The target is a Halobacterial output domain-containing protein from Halobacteriales.

Target sequence: MSISTDLIYRLAEKTSKDPSDLPPLADVVDPTVLERVVESADDSVDLDFRYLDHEVTVSGDGTVRVNERHE

Starting antibody Fv, numbered sequentially along each chain: VH: QVQLKQSGAELVRPGASVKLSCKASGYNFTESLINWLKKRPGQGLEWIARIILYYDSTYYNENFKDKATLTAEKSSSNVYMQLSSLTSEDSAVYFCARDGFDPGLYQFIDMDVWGTGTTVTVSS VL: DIVMTQSQKFMSTSGGDRVSITCKTSQNIGTSVAWFQQKPGQSPKLLIYSASTRYTGVSDRFTGSGSGTEFIFTISYAQSEDLADYFCHQHYSASKTFGAGTKLELK

Structure prediction before any mutation:
Amino acid sequence: MSISTDLIYRLAEKTSKDPSDLPPLADVVDPTVLERVVESADDSVDLDFRYLDHEVTVSGDGTVRVNERHE
Amino acid sequence: QVQLKQSGAELVRPGASVKLSCKASGYNFTESLINWLKKRPGQGLEWIARIILYYDSTYYNENFKDKATLTAEKSSSNVYMQLSSLTSEDSAVYFCARDGFDPGLYQFIDMDVWGTGTTVTVSS
Amino acid sequence: DIVMTQSQKFMSTSGGDRVSITCKTSQNIGTSVAWFQQKPGQSPKLLIYSASTRYTGVSDRFTGSGSGTEFIFTISYAQSEDLADYFCHQHYSASKTFGAGTKLELK
């Protein structure tokens, strides 16, 4: 399973949305940057972005964290 | 090479059940969603249900929740739809169609690849 | 459910002309509209999604536009192979719905 597919399914779960309803992730993060972060395999490298009122962190080790953002 | 192959035509009696199959090939089966749709002559398409293969999770059109049941067999890349308590109104062509992932947009694209359809005829 | 309305059931072409098909929706769905082509005896084929994005391999003679509640599908130079049913679909909600279709016929 590619990191991008796993990310979409995790975002659908965390936002309580059907995966087919999610807007393009490419609107908020460059997919090639995301893939390069994961390919680094360096867990000291993180990519942070916002998506549907959530703060998303993808680490170089492939870990995906999704947190609801409160203002 | 992405293909959805559907089982052959069915001639069935009212009150019976039928199980239709849709075999996926040419892509990673668990990275997609599979929809089932009904097409009757002179009518528009009706969406029946979809299954998310990654979760094995189903979601049904309310009008079909007592009619259709979706299952999957991941080892053979098959999705099945069972139609129960058949009536003449169930006579139709049934399609499976996947929501494929577009890595350029990081988005699923609705029904980008379709099966060839299975004709079900319910004889009175 | 989101209702998709194609007011024209049939449209005619003499060949080489511009054909436009309108789809109206019962609520604002942003740009979450797709257009499909279906020829007799064949499965539907995706042409346009997200209102204006052509699917891979689709001729640039097919275009889509619109947002909100009104969407337009256009064939710029209609050809004999374009004779088919065309229908809109919303991908805004998981409860998927379709227009009833518009049949493009030779005049």

All structures and outcomes here are computed predictions, and none has been tested at the bench.

## Step 1: heavy-chain I52K/Y55L, light-chain Y92I

Three mutations were made together. Heavy-chain I52 had rested against target Y9 and P19, heavy-chain Y55 had contacted Y9 and hydrogen-bonded to its backbone, and light-chain Y92 had grazed target D21.

The variant was predicted to bind worse, so the starting Fv remained the working design. It could not be placed reliably on the target. Disturbing two neighbors of target Y9 may have been costly, but the mutations were not separated here.

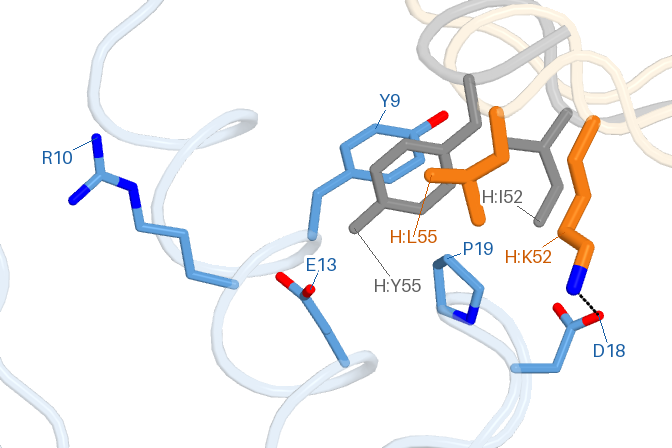
Heavy-chain I52K/Y55L, with old side chains in gray, new ones in orange and target residues, including Y9, E13 and P19, in blue. Each close-up shows one of several predicted models, with close polar atoms joined by dashes; the text follows the consensus of the predictions, so the two can differ.

## Step 2: heavy-chain Y106I

Heavy-chain Y106, in CDR-H3, became isoleucine. The tyrosine had lain against target S4, L25, P31 and L34, with a hydrogen bond to E35 and a backbone-to-backbone bond with L25.

The mutation was predicted to stabilize the complex and was kept. Isoleucine gave up target L34 and E35, retained the other contacts and reached I8, while the backbone of heavy-chain E31 gained a hydrogen bond to target Y9. A compact, branched side chain probably fitted this hydrophobic patch better.

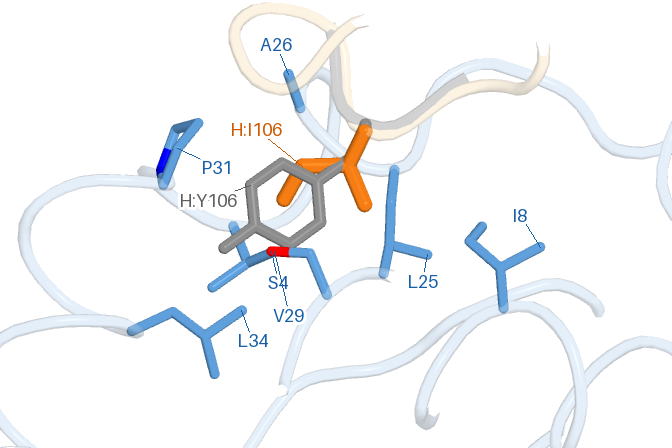
Heavy-chain Y106I among target S4, I8, L25, P31 and L34.

## Step 3: heavy-chain L33E/L105G/I106Y

This step restored the tyrosine and replaced two leucines. Heavy-chain L33 had brushed target Y9, heavy-chain L105 had covered target P24 while pairing backbones with L25 and A26, and heavy-chain I106 had filled the patch around target L25.

The result was a far poorer predicted binder, with no dependable placement, and was dropped. Besides undoing step 2, it may have loosened CDR-H3 through the glycine and brought unwelcome negative charge toward an acidic target.

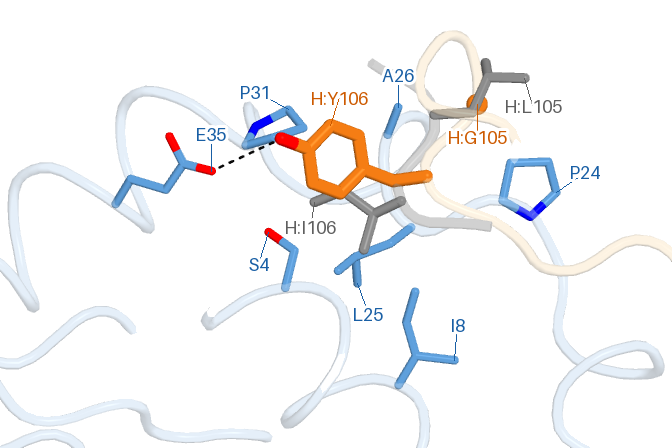
Heavy-chain L105G/I106Y beside target P24, L25, A26 and P31.

## Step 4: heavy-chain E31T

Threonine replaced heavy-chain E31 in CDR-H1, which had touched target M1 and T5 and bonded to Y9 through its own backbone.

This variant was predicted to bind better and became the working design. Threonine kept the M1 contact and the hydrogen bond but lost T5. With no contact added, the benefit may have come from removing a negative charge near the target helix that carries D6 and E13.

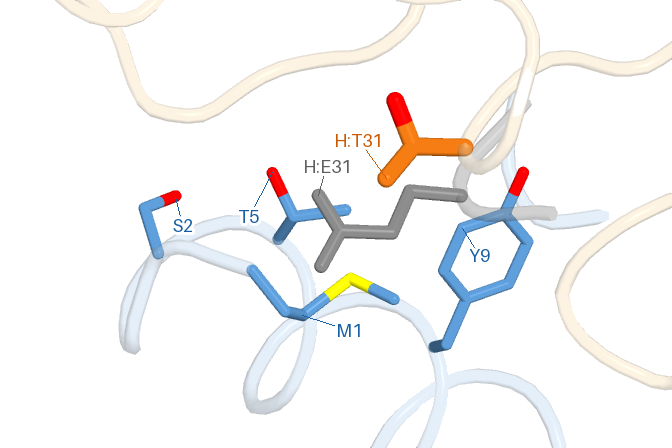
Heavy-chain E31T with target M1, S2, T5 and Y9.

## Step 5: heavy-chain L33G

Heavy-chain L33, in only light contact with target Y9 and P19, was cut back to glycine.

The change was predicted to destabilize the complex and was discarded. Glycine still skimmed Y9, and light-chain H91 gained a hydrogen bond to the backbone of target S20. These contacts did not explain the loss, though leucine may have supported the surrounding loops.

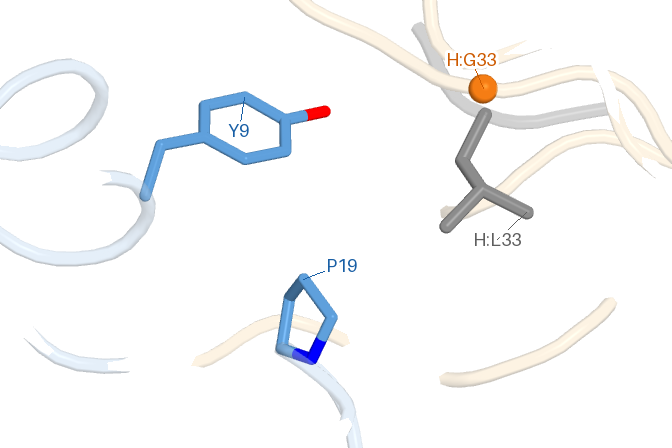
Heavy-chain L33G near target Y9 and P19.

## Step 6: heavy-chain T31I

Isoleucine took the place of heavy-chain T31, which had contacted target M1 and made a backbone hydrogen bond to Y9.

Predicted binding was about the same, and threonine stayed. Isoleucine kept the bond and exchanged M1 for T5, while heavy-chain Y55 lost contact with target E13. The threonine hydroxyl therefore seemed dispensable.

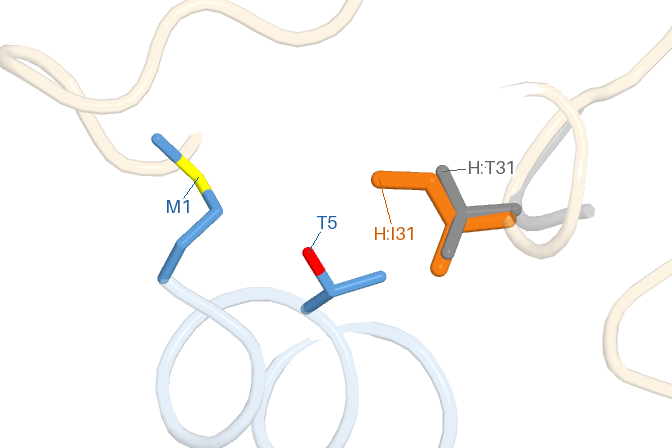
Heavy-chain T31I beside target M1 and T5.

## Step 7: heavy-chain F108L

Heavy-chain F108 in CDR-H3, whose contacts were target I8, Y9, P19 and S20, was changed to leucine.

The variant was a better predicted binder and was carried forward. Leucine held only I8 and P19, but heavy-chain F101 and I106 reached target I3, and light-chain A94 met target D18. Heavy-chain Y54 lost its hydrogen bond to target D6. The smaller side chain may have let neighboring residues settle closer.

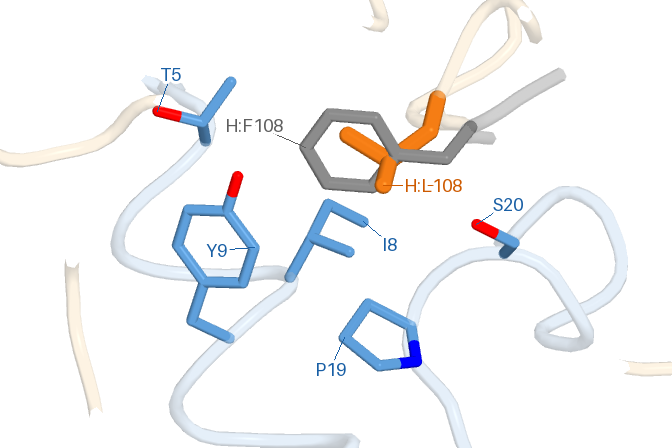
Heavy-chain F108L among target I8, Y9, P19 and S20.

## Step 8: heavy-chain Y55L

Leucine was tried alone at heavy-chain Y55 in CDR-H2. The tyrosine had leaned on target Y9, E13 and P19 and hydrogen-bonded to the Y9 backbone.

The mutant was predicted to bind worse and was set aside. Leucine found no lasting contact, and despite some gains elsewhere in CDR-H3, heavy-chain F101 lost target I3 and T5. Leucine presumably lacked the reach and the hydroxyl that this position used.

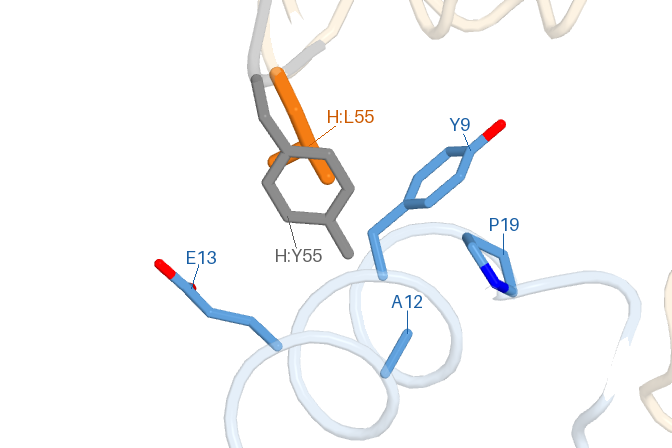
Heavy-chain Y55L with target Y9, A12, E13 and P19.

## Step 9: heavy-chain R50H, light-chain H91Y/A94Q

All three positions faced the target stretch from D18 to D21. Heavy-chain R50 had formed a salt bridge with D18, light-chain H91 had grazed S20 and D21, and light-chain A94 had touched D18 and bonded to D21 through its backbone.

The combination was predicted to stabilize the complex, and all three mutations were kept. Heavy-chain H50 and light-chain Q94 both hydrogen-bonded to target D18, while light-chain Y91 stayed peripheral. Light-chain K96 gained a salt bridge with target D21, and heavy-chain D99 lost its bond to target S20. The new polar network plausibly outweighed the old salt bridge, though no single mutation could be credited.

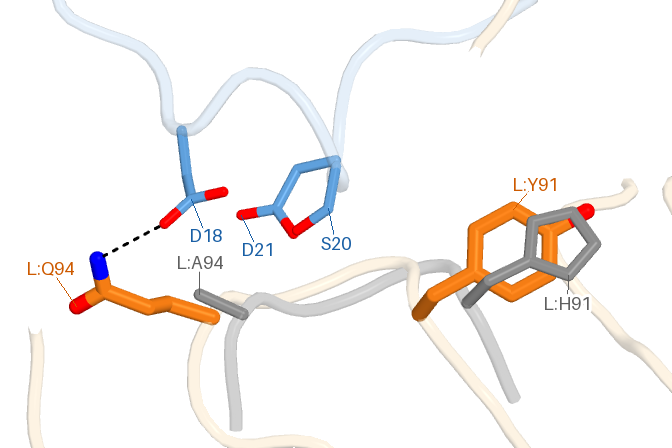
Light-chain H91Y/A94Q facing target D18, S20 and D21.

## Step 10: heavy-chain T31E

Glutamate returned in place of heavy-chain T31, whose only contact by then was its backbone bond to target Y9.

This gave a poorer predicted binder, so threonine was retained. Glutamate added contact with target M1 and a hydrogen bond to T5, but the salt bridge between light-chain K96 and target D21 disappeared. As in step 4, negative charge here appeared to cost more than the extra contacts repaid.

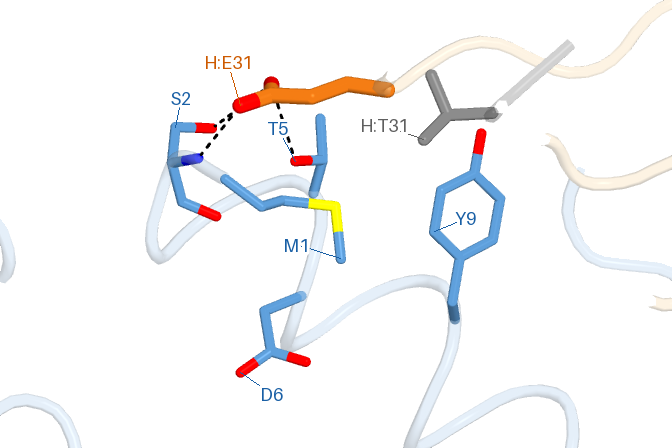
Heavy-chain T31E near target M1, T5, D6 and Y9.

## Step 11: heavy-chain T31N

Heavy-chain T31, still bonded to target Y9, was next changed to asparagine.

The variant was predicted to bind about equally well, leaving the working design unchanged. Asparagine shifted the backbone bond to target T5 and hydrogen-bonded to D6, and heavy-chain Y55 gained a bond to the target E13 backbone. Several modest, uncharged side chains apparently served equally here.

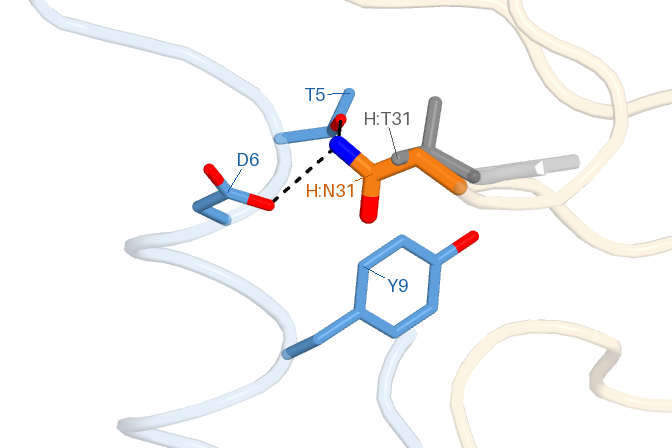
Heavy-chain T31N with target T5, D6 and Y9.

## Step 12: heavy-chain Y54I

Heavy-chain Y54 in CDR-H2, which had lain against target D6 and Y9, became isoleucine.

The mutant was predicted to bind far worse and was not kept. Isoleucine touched target M1 and Y9, and the surroundings rearranged. Heavy-chain H50 lost its bond to target D18, heavy-chain I52 left target P19, and heavy-chain Y55 bonded to target D6 instead of the Y9 backbone. Heavy-chain D99 also approached the like-charged target D18. The ring had probably helped keep the interface aligned.

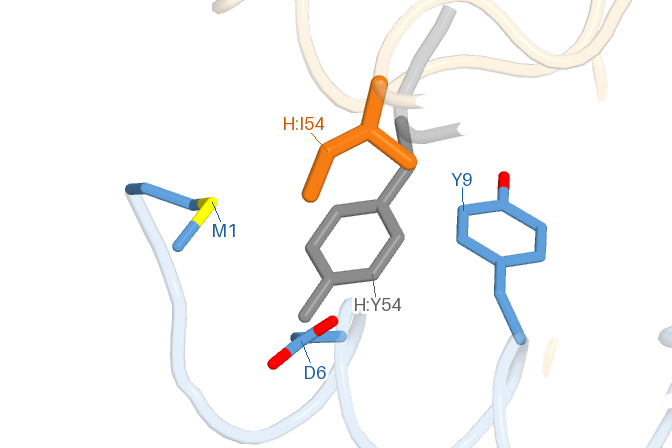
Heavy-chain Y54I with target M1, D6 and Y9, the previous binder superimposed on the new pose.

## Step 13: heavy-chain Y55I

Isoleucine replaced heavy-chain Y55, which had spanned target Y9, E13 and P19 and bonded to the Y9 backbone.

The mutation was predicted to destabilize the complex greatly, and tyrosine stayed. Isoleucine only skimmed Y9 and E13. Although CDR-H1 gained contacts, heavy-chain H50 lost its bond to target D18 and heavy-chain F101 lost target I3 and T5. Together with step 8, this suggested that shorter aliphatic side chains could not bridge the gap.

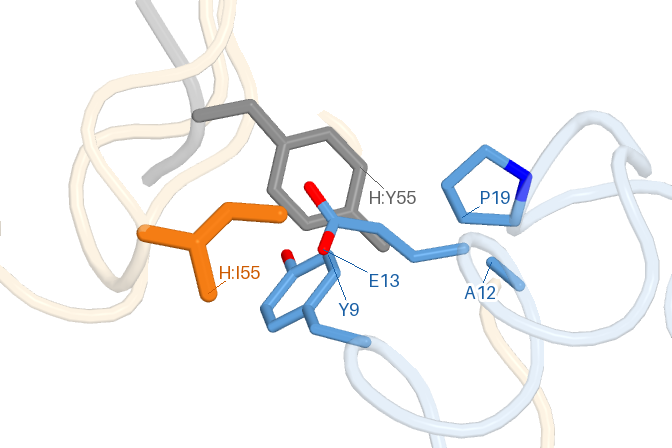
Heavy-chain Y55I beside target Y9, A12, E13 and P19.

## Step 14: heavy-chain I106R

Arginine was introduced at heavy-chain I106, which had nestled among target I3, L25 and P31 and paired backbones with L25.

A far poorer predicted binder resulted and was discarded. No trustworthy arrangement of the complex emerged, but burying a long, charged side chain in this hydrophobic patch would be expected to carry a heavy cost.

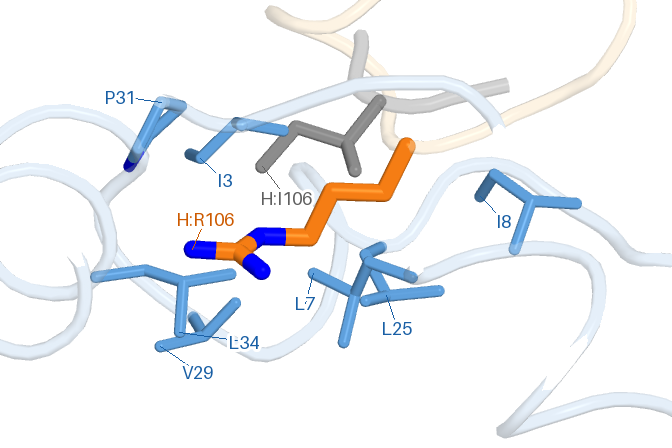
Heavy-chain I106R near target I3, I8, L25 and P31, the variant superimposed on the earlier design's pose.

## Step 15: heavy-chain I106W

The same heavy-chain isoleucine, in contact with target I3, L25 and P31, was exchanged for tryptophan.

This variant was predicted to bind much worse and was dropped, its position on the target uncertain. Since tyrosine had also trailed isoleucine, the patch seemed to disfavor bulky rings, and hydrophobicity alone was probably not enough.

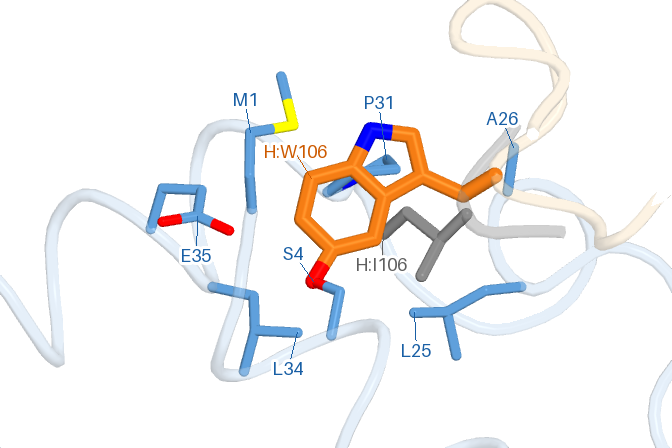
Heavy-chain I106W with target S4, L25, P31, L34 and E35.

## Step 16: heavy-chain F101Y/Q107E, light-chain Y91N

Before these mutations, heavy-chain F101 had contacted target I3, S4, T5 and I8. Heavy-chain Q107 had lain along target P23 and P24 and bonded to the L22 backbone, and light-chain Y91 had brushed target S20 and D21.

The set was predicted to destabilize the complex severely and was rejected. New contacts could not be assigned reliably. Glutamate cannot donate a side-chain hydrogen bond as glutamine can, and it may have been repelled by target D21, but any of the three mutations could have contributed.

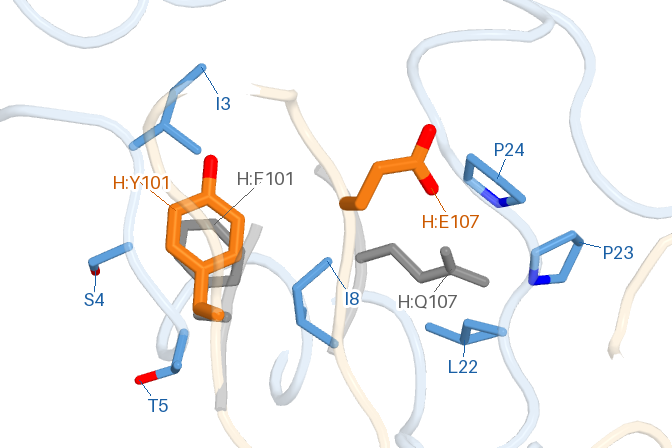
Heavy-chain F101Y/Q107E near target I3, I8, L22, P23 and P24, the variant overlaid on the earlier design's pose.

## Step 17: heavy-chain T31Y/S32I/L105R

Three side chains were enlarged. Heavy-chain T31 had bonded to target Y9, heavy-chain S32 had grazed the same residue, and heavy-chain L105 had covered target P24 while pairing backbones with L25 and A26.

The variant was a much poorer predicted binder and was not adopted. It had no well-defined binding position. Crowding near target Y9 and weaker packing against P24 were both possible causes.

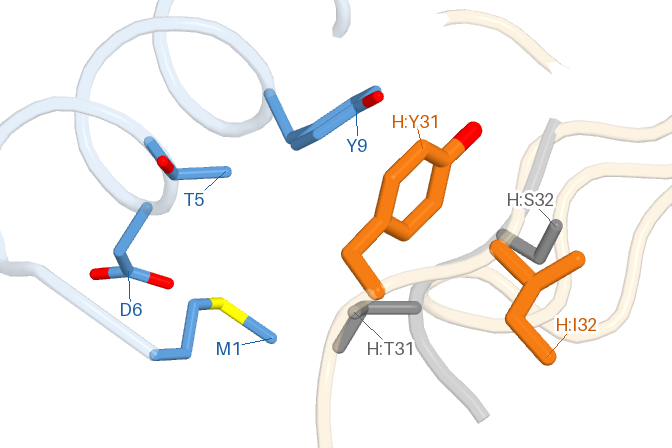
Heavy-chain T31Y/S32I beside target M1, T5, D6 and Y9.

## Step 18: heavy-chain F101Y

On its own, this mutation added just a hydroxyl to heavy-chain F101, which had sat against target I3, S4, T5 and I8.

The mutant was predicted to bind far worse, and phenylalanine was retained. Tyrosine kept only I8. Heavy-chain I106 moved from target I3 toward S4 and I8, and heavy-chain Y55 and Q107 lost target P19 and P23, respectively. The site probably had no room or partner for a hydroxyl, which could also account for much of step 16.

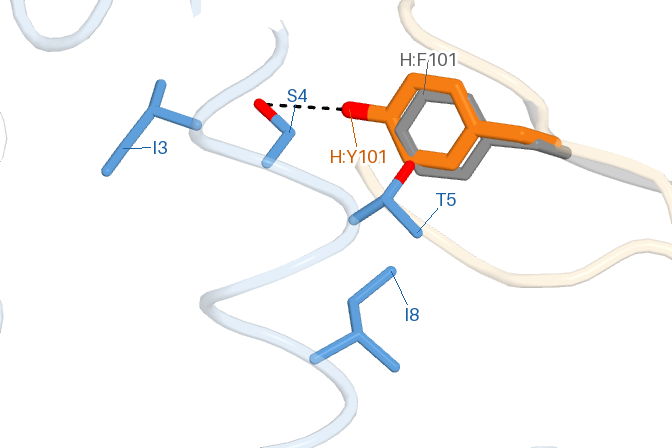
Heavy-chain F101Y among target I3, S4, T5 and I8.

## The resulting design

The best design overall was the working design from step 9, carrying heavy-chain E31T/R50H/Y106I/F108L and light-chain H91Y/A94Q. It was predicted to bind far better than the starting Fv, with a confidently modelled interface.

Final sequence: VH: QVQLKQSGAELVRPGASVKLSCKASGYNFTTSLINWLKKRPGQGLEWIAHIILYYDSTYYNENFKDKATLTAEKSSSNVYMQLSSLTSEDSAVYFCARDGFDPGLIQLIDMDVWGTGTTVTVSS VL: DIVMTQSQKFMSTSGGDRVSITCKTSQNIGTSVAWFQQKPGQSPKLLIYSASTRYTGVSDRFTGSGSGTEFIFTISYAQSEDLADYFCHQYYSQSKTFGAGTKLELK

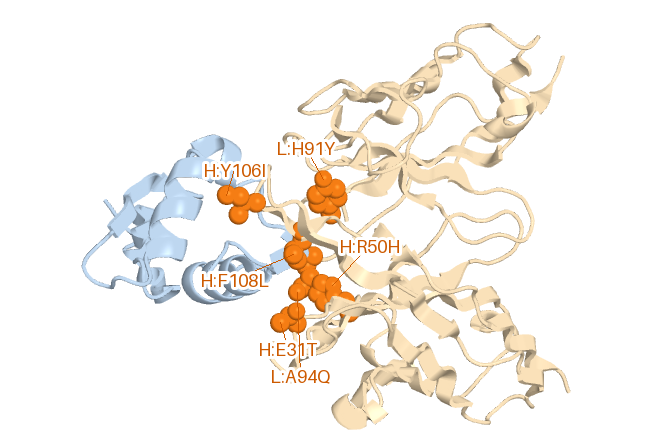
The whole final complex, with the target in pale blue, the binder in pale orange and side chains that differ from the start as orange spheres.

## What the predictions favored

In CDR-H3, the predictions favored closely fitted nonpolar side chains: heavy-chain F101 against target I3, S4, T5 and I8, heavy-chain I106 among target I3, L25 and P31, and heavy-chain L108 between target I8 and P19. Heavy-chain L105 and I106 paired backbones with the target around L25, and heavy-chain Q107 bonded to the target L22 backbone.

Around target Y9, they favored keeping both heavy-chain Y54 and Y55, alongside heavy-chain I52 and L33, with a modest, uncharged residue at heavy-chain position 31. Target D18 and D21 were best met by polar partners, namely heavy-chain H50 and light-chain Q94 and K96, although these were supported only as a group.

The heavy-chain changes to avoid were glutamate at 31, glycine at 33, aliphatic replacements at 54 or 55, a ring hydroxyl at 101, and arginine or a large ring at 106. Shape and charge appeared to matter more for predicted binding than how many target residues a side chain touched.